Client: The target is a DUF4440 domain-containing protein: MKGTLYGAFVALALAAQCLQAQPSGQAAQDGSTNQDALYRTVSDLDSEFFGAFNSCDAPGQLERHASFLDPSVEFYHDNGGVSWTRQDYVEKTRKNVCGNFRRKLTPGSLEVYPIKGFGAIEEGDQTFCDIKSKKCFGEAKFLIVWHQTPGGWRATRVFSYGHHAIK

The starting minibinder is: GFENDDKFAPIYLLMIRIFRLALKEHGDVDPRFLERIRELSEKFPNEEVRKAAREALEAYDAR

Structure prediction before any mutation:
Amino acid sequence: MKGTLYGAFVALALAAQCLQAQPSGQAAQDGSTNQDALYRTVSDLDSEFFGAFNSCDAPGQLERHASFLDPSVEFYHDNGGVSWTRQDYVEKTRKNVCGNFRRKLTPGSLEVYPIKGFGAIEEGDQTFCDIKSKKCFGEAKFLIVWHQTPGGWRATRVFSYGHHAIK
Amino acid sequence: GFENDDKFAPIYLLMIRIFRLALKEHGDVDPRFLERIRELSEKFPNEEVRKAAREALEAYDAR
């Protein structure tokens, strides 16, 4: 009897969110050769990437976080686990992170190095804090390899290591 | 690609260090990670990376 095929095209909302997610890394020129400009670019990338990570239990935020990932991204953790694909990384983030804990960049720890003709290395220290209890339980070092593409900056390799508990 | 360019040698040295940390902490590693380390030991252009990968494999064999 009544099959209501509401085939209306409503992809507009998702597209608008993706467009707004494009980072300020669309600076006019190529990758920055000025160290101060590169540092600010990568600092902004860190804030946006992990801002979405930290709120990824909210609608659209996990997709925004994932929009910074290169299709070939791999994530390495010193627990021996590796996310070999963007999809695997996103699924593990949804299951283990969203609504559970937040990541904080340790103030003053950010280091940025250019990769000539490719992009940048971001390094630093980070703290993980439980959302519910607000207790910070862990600390680690990290490294992100950023590729500057015509479509924006994309994380290609993500490393989280030296994990240790905080009392 | 990106994985075989000598300018990324420090990234692969970190990857190998993480492999060794995981081995020490858990006594084993993801089999695909092990395969990646074997590929580095045989094929990566940079000698320092190949040597570090071989040493990591020796540690794996000795576990």

Consultant: All structures and outcomes here are computed predictions, not measurements.

Client: What does R36→Y do? In the binder's second helix, R36 forms a salt bridge with target E74, hydrogen-bonds to Y76 and rests against W84.

Consultant: It is predicted to be harmful. Tyrosine only grazes target E74 and Y76, so losing arginine's charge pairing and hydrogen bond is the likely cost.

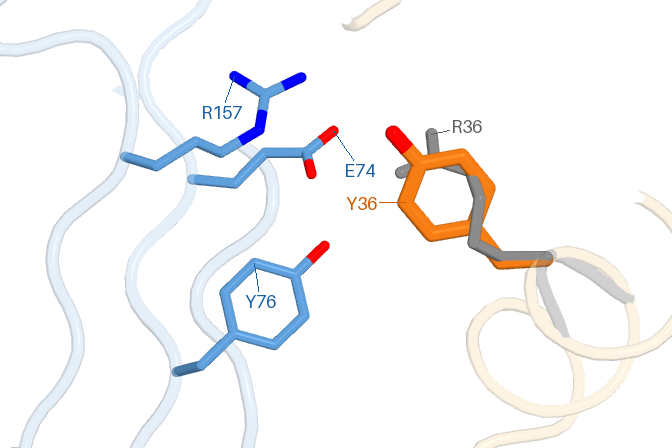
R36→Y near target E74, Y76 and R157, with the old binder overlaid on the new pose (old side chain gray, new orange, target blue). Only one of the repeated predictions is pictured each time, with dashes for its possible hydrogen bonds; the discussion ignores those that don't recur across predictions.

Client: What about F2→M with R32→L? The binder's loop residue F2 touches target F118, V145 and R157, while R32, in helix 2, leans on target W84.

Consultant: This variant is a poorer predicted binder. Leucine keeps the W84 contact, but methionine loses F118. The missing aromatic ring may matter, though neither edit can be blamed alone.

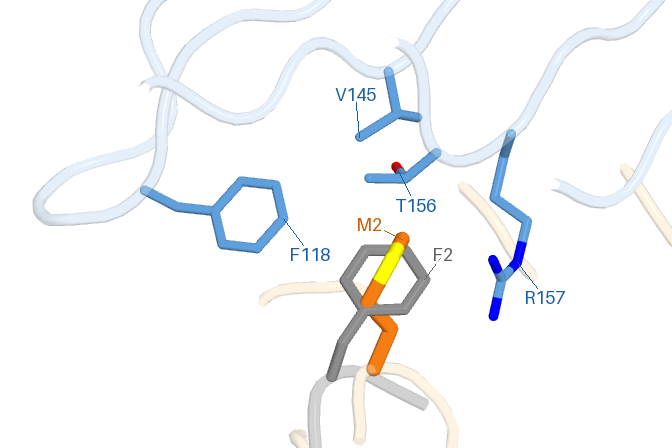
F2→M beside target F118, V145, T156 and R157.

Client: And L14→W with M15→F, in helix 1? L14 sits against target L143, F159 and Y161, and M15 against target Y76.

Consultant: Together they are predicted to be very harmful. No reliable bound arrangement emerges. Two larger rings may crowd the target's strands, but there are no contacts to confirm it.

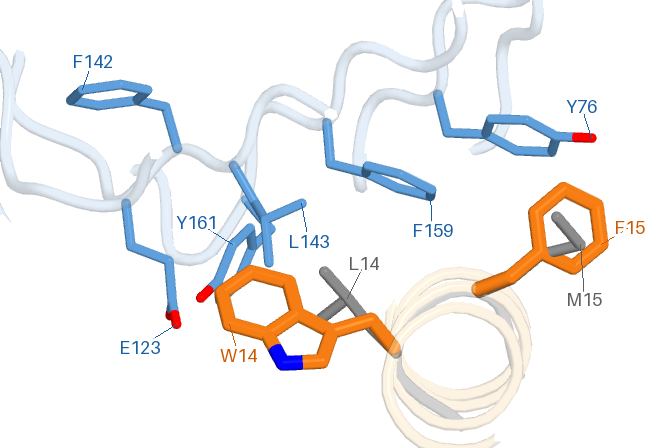
L14→W and M15→F overlaid on the earlier pose, near target Y76, L143, F159 and Y161.

Client: How does R36→Q fare, replacing the arginine that meets target E74, Y76 and W84?

Consultant: It gives a much poorer predicted binder. Glutamine keeps only W84, and binder F2 loses target R157. Both neutral replacements give up the E74 salt bridge, suggesting that a long, positive side chain matters here.

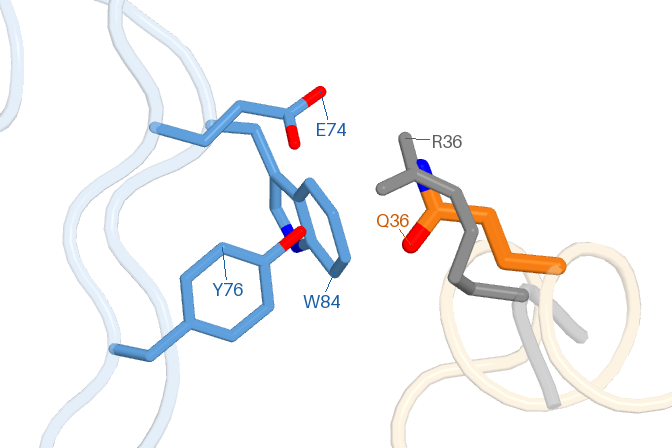
R36→Q with target E74, Y76 and W84.

Client: What if L14→W comes alone, at that contact with target L143, F159 and Y161?

Consultant: The edit is predicted to be very harmful, again leaving the binder's placement uncertain. Tryptophan does this without M15→F, probably because it is too bulky for the site.

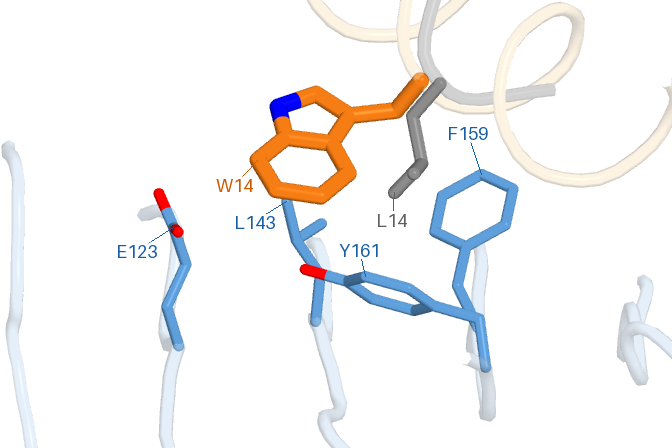
L14→W among target E123, L143, F159 and Y161.

Client: And H26→Q? This helix 1 histidine lies against target N79 and hydrogen-bonds to its backbone.

Consultant: It is predicted to be harmless, with no gain, so the starting design remains the current lead. Glutamine hardly reaches N79, which suggests that the hydrogen bond is dispensable in this setting.

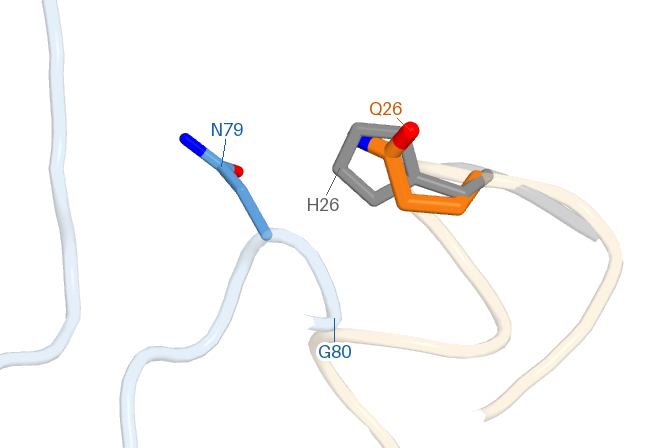
H26→Q near target N79 and G80, with the old binder overlaid on the new pose.

Client: What about E25→K? E25, also in helix 1, has no steady contact with the target.

Consultant: This variant is a better predicted binder and becomes the current lead. Lysine forms a salt bridge with target D78 and hydrogen-bonds to N79 and the H163 backbone. Binder H26 also gains a bond to the D78 backbone. Reversing the charge plausibly turns repulsion from this acidic loop into attraction.

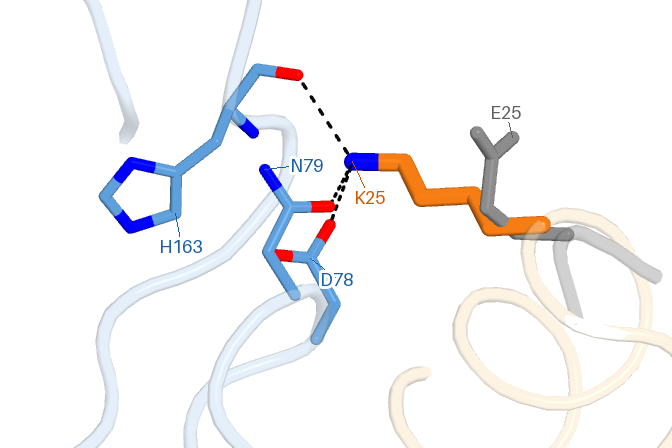
E25→K with target D78, N79 and H163.

Client: And D30→L? In the current lead, this loop aspartate hydrogen-bonds to target W84.

Consultant: That edit is predicted to be harmful. Leucine merely brushes target V82 and cannot accept a hydrogen bond from tryptophan's ring NH, so it seems to trade a polar contact for very little packing.

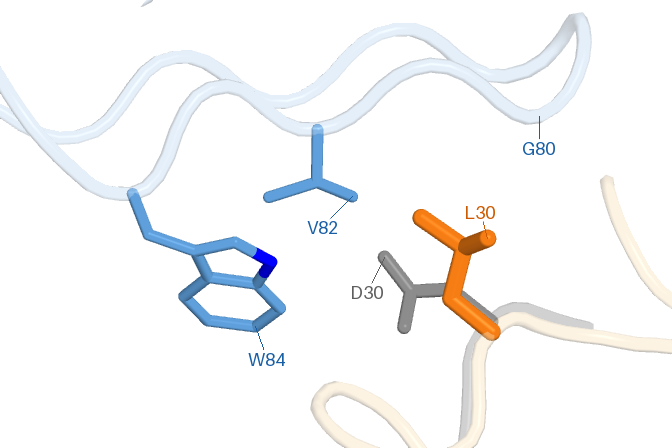
D30→L near target G80, V82 and W84.

Client: What does L14→V do where leucine meets target L143, F159 and Y161?

Consultant: It is predicted to be helpful and joins K25 in the current lead. Valine keeps all three contacts. Binder M15 gains target F159 and binder D30 settles against W84, although binder I11 loses L143, and binder R36 leaves W84 and nears the like-charged target R157. Given the tryptophan result, a smaller side chain may let the helix seat better.

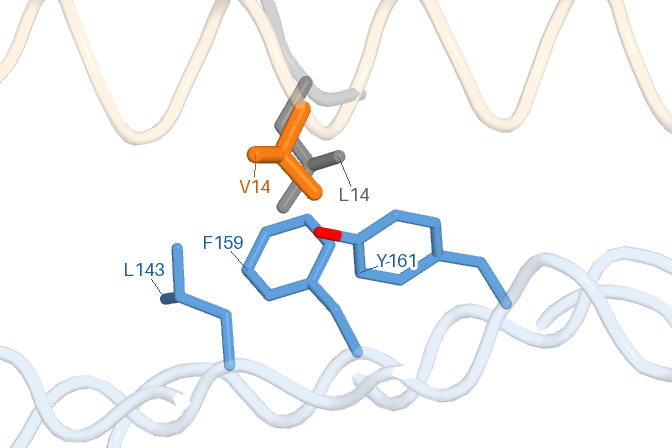
L14→V against target L143, F159 and Y161.

Client: How about I18→F with K25→E? I18, in helix 1, nestles among target Y76, D78, F159 and Y161, while K25 engages target D78, N79 and H163.

Consultant: The result is a far poorer predicted binder, with no dependable placement. Glutamate undoes the earlier charge reversal, and phenylalanine may overfill its site, but their effects cannot be separated.

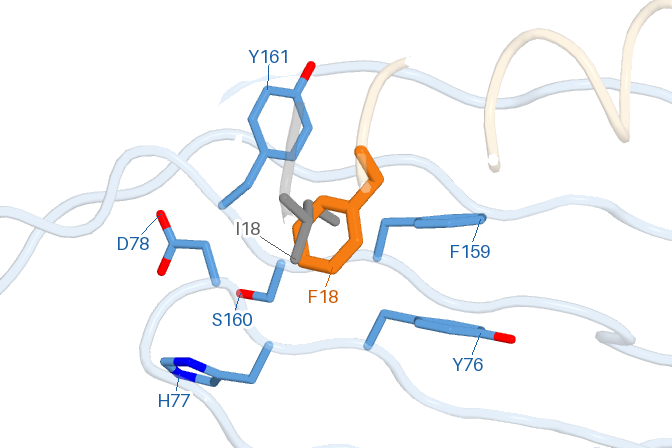
I18→F among target Y76, D78, F159 and Y161.

Client: And K7→R with I11→V? The binder's loop residue K7 touches target I115 and bonds to the K116 backbone. I11, in helix 1, contacts target I121, V145 and F159.

Consultant: The pair is predicted to be helpful, and both edits enter the current lead. Arginine preserves lysine's contacts, while valine keeps isoleucine's and regains target L143. A snugger hydrophobic fit could explain the gain, but either edit might be responsible.

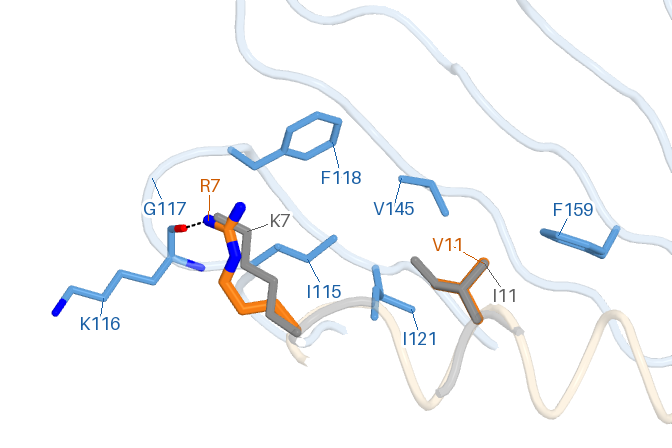
K7→R and I11→V near target I115, K116, I121, V145 and F159.

Client: What about V11→I with I18→Y? V11 now touches target I121, L143, V145 and F159, and I18 still meets target Y76, D78, F159 and Y161.

Consultant: This combination is predicted to be very harmful. Isoleucine loses L143. Tyrosine reaches target H77 and V82 and bonds to the H77 backbone, but abandons F159 and Y161. Binder L21, K25 and H26 each lose a contact with target D78 or N79, as though the ring pushes the helix off that loop, though both edits may contribute.

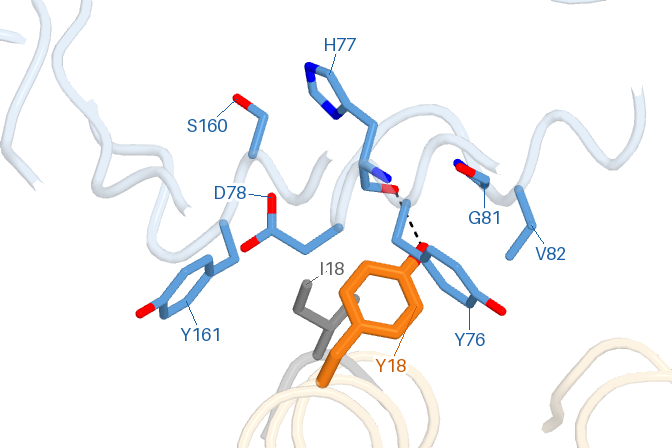
I18→Y near target Y76, H77, D78, V82 and Y161.

Client: And E3→S, at a binder loop position with no steady target contact?

Consultant: Predicted binding is essentially unchanged, and the edit is not kept. Serine finds no lasting partner either, so this position probably contributes little.

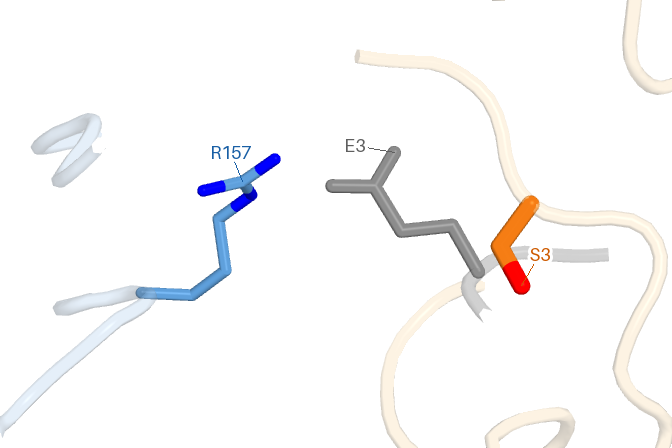
E3→S near target R157.

Client: What does R32→K do to the arginine lying against target W84?

Consultant: The swap is predicted to be harmless, and the current lead stands. Lysine also lies against W84, presumably because it offers a similarly long, positive side chain.

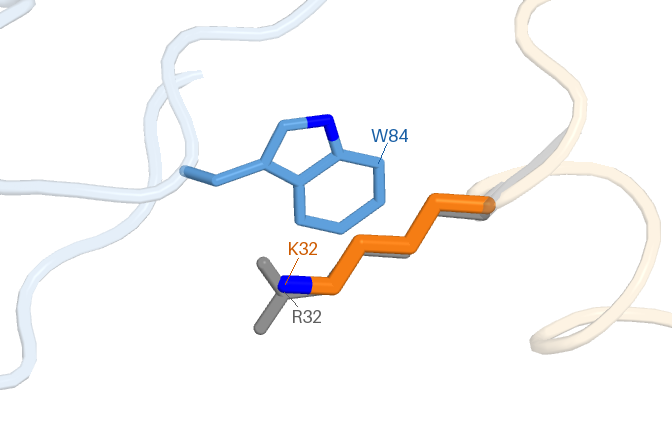
R32→K beside target W84.

Client: How about L21→Y? This helix 1 leucine contacts target D78 and Y161.

Consultant: That makes a poorer predicted binder. Tyrosine keeps both contacts and adds target G162, but binder H26 loses its bond to the D78 backbone and its packing against N79. The larger ring seems to gain contact at its neighbor's expense.

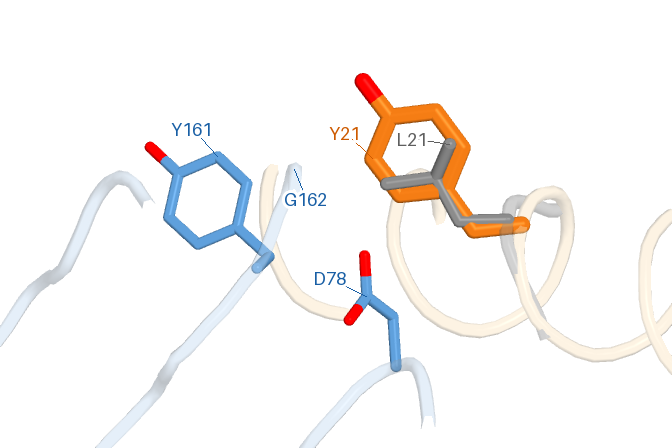
L21→Y with target D78, Y161 and G162.

Client: And I18→Y alone, where isoleucine touches target Y76, D78, F159 and Y161?

Consultant: Even with V11 retained, it is predicted to be very harmful. Tyrosine bonds to the target H77 backbone but loses F159, and binder L21, K25 and H26 shed the same loop contacts as before. One new hydrogen bond apparently cannot compensate for a ring that fits poorly.

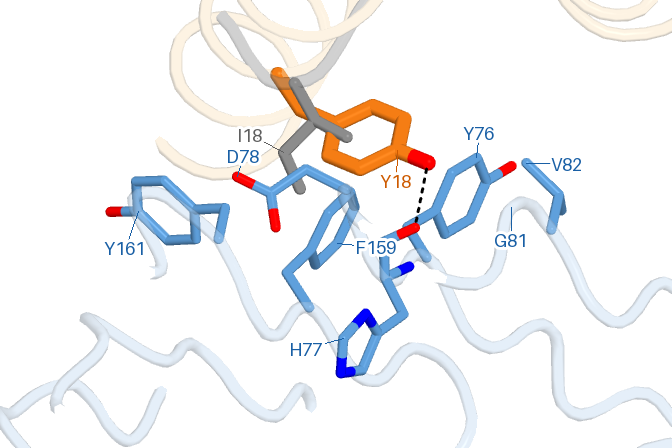
I18→Y among target Y76, H77, D78, F159 and Y161.

Client: What about F2→Y with K43→N? In the current lead, neither F2 in the loop nor K43 in helix 2 has a steady target contact.

Consultant: The pair is predicted to be neutral and is not carried forward. Tyrosine touches target F118 and hydrogen-bonds to T156, while asparagine has no stable partner. The contacts do not explain why nothing is gained.

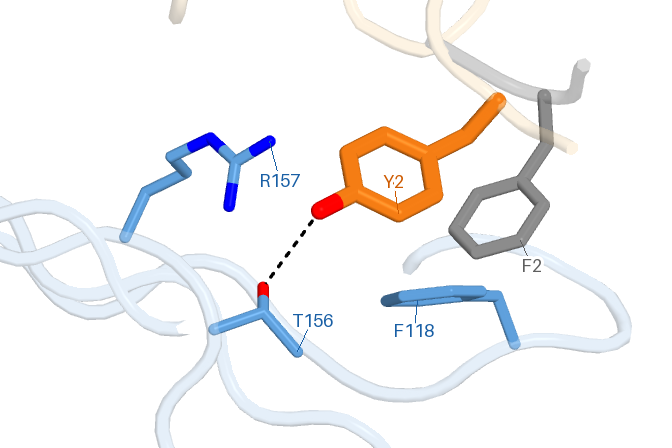
F2→Y beside target F118, T156 and R157.

Client: Which design comes out best overall?

Consultant: The one carrying K7→R, I11→V, L14→V and E25→K, a far better predicted binder than the start: GFENDDRFAPVYLVMIRIFRLALKKHGDVDPRFLERIRELSEKFPNEEVRKAAREALEAYDAR

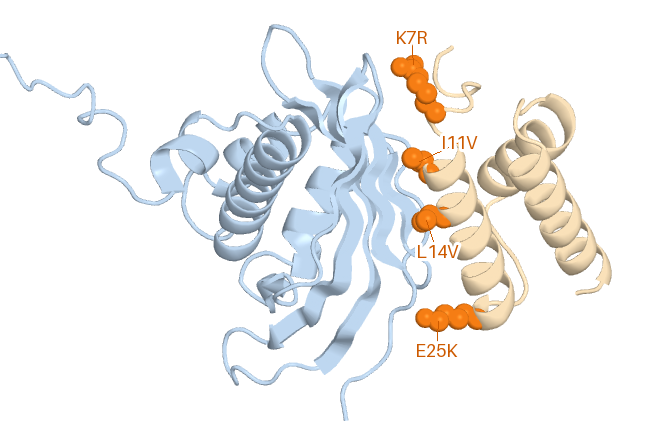
The final complex, with the target pale blue, the binder pale orange and the changed side chains as orange spheres.

Client: So what does this target want from a binder?

Consultant: The predictions favor compact aliphatic side chains along helix 1. Binder V11, V14 and I18, together with M15, cover the target's strand residues Y76, I121, L143, V145, F159 and Y161. Beside them, binder R7 and F8 meet target I115, K116 and F118, while binder D30, R32 and F33 gather around target W84.

They also favor positive charge near the target's acidic residues: binder K25 by the D78–N79 loop, although only its N79 contacts persist in the final model, and binder R36 paired with E74. Position 30 prefers hydrogen-bonding aspartate to leucine, while 32 accepts lysine or arginine. Avoid large aromatic rings at binder positions 14, 18 and 21, a negative charge at 25, and neutral replacements at 36.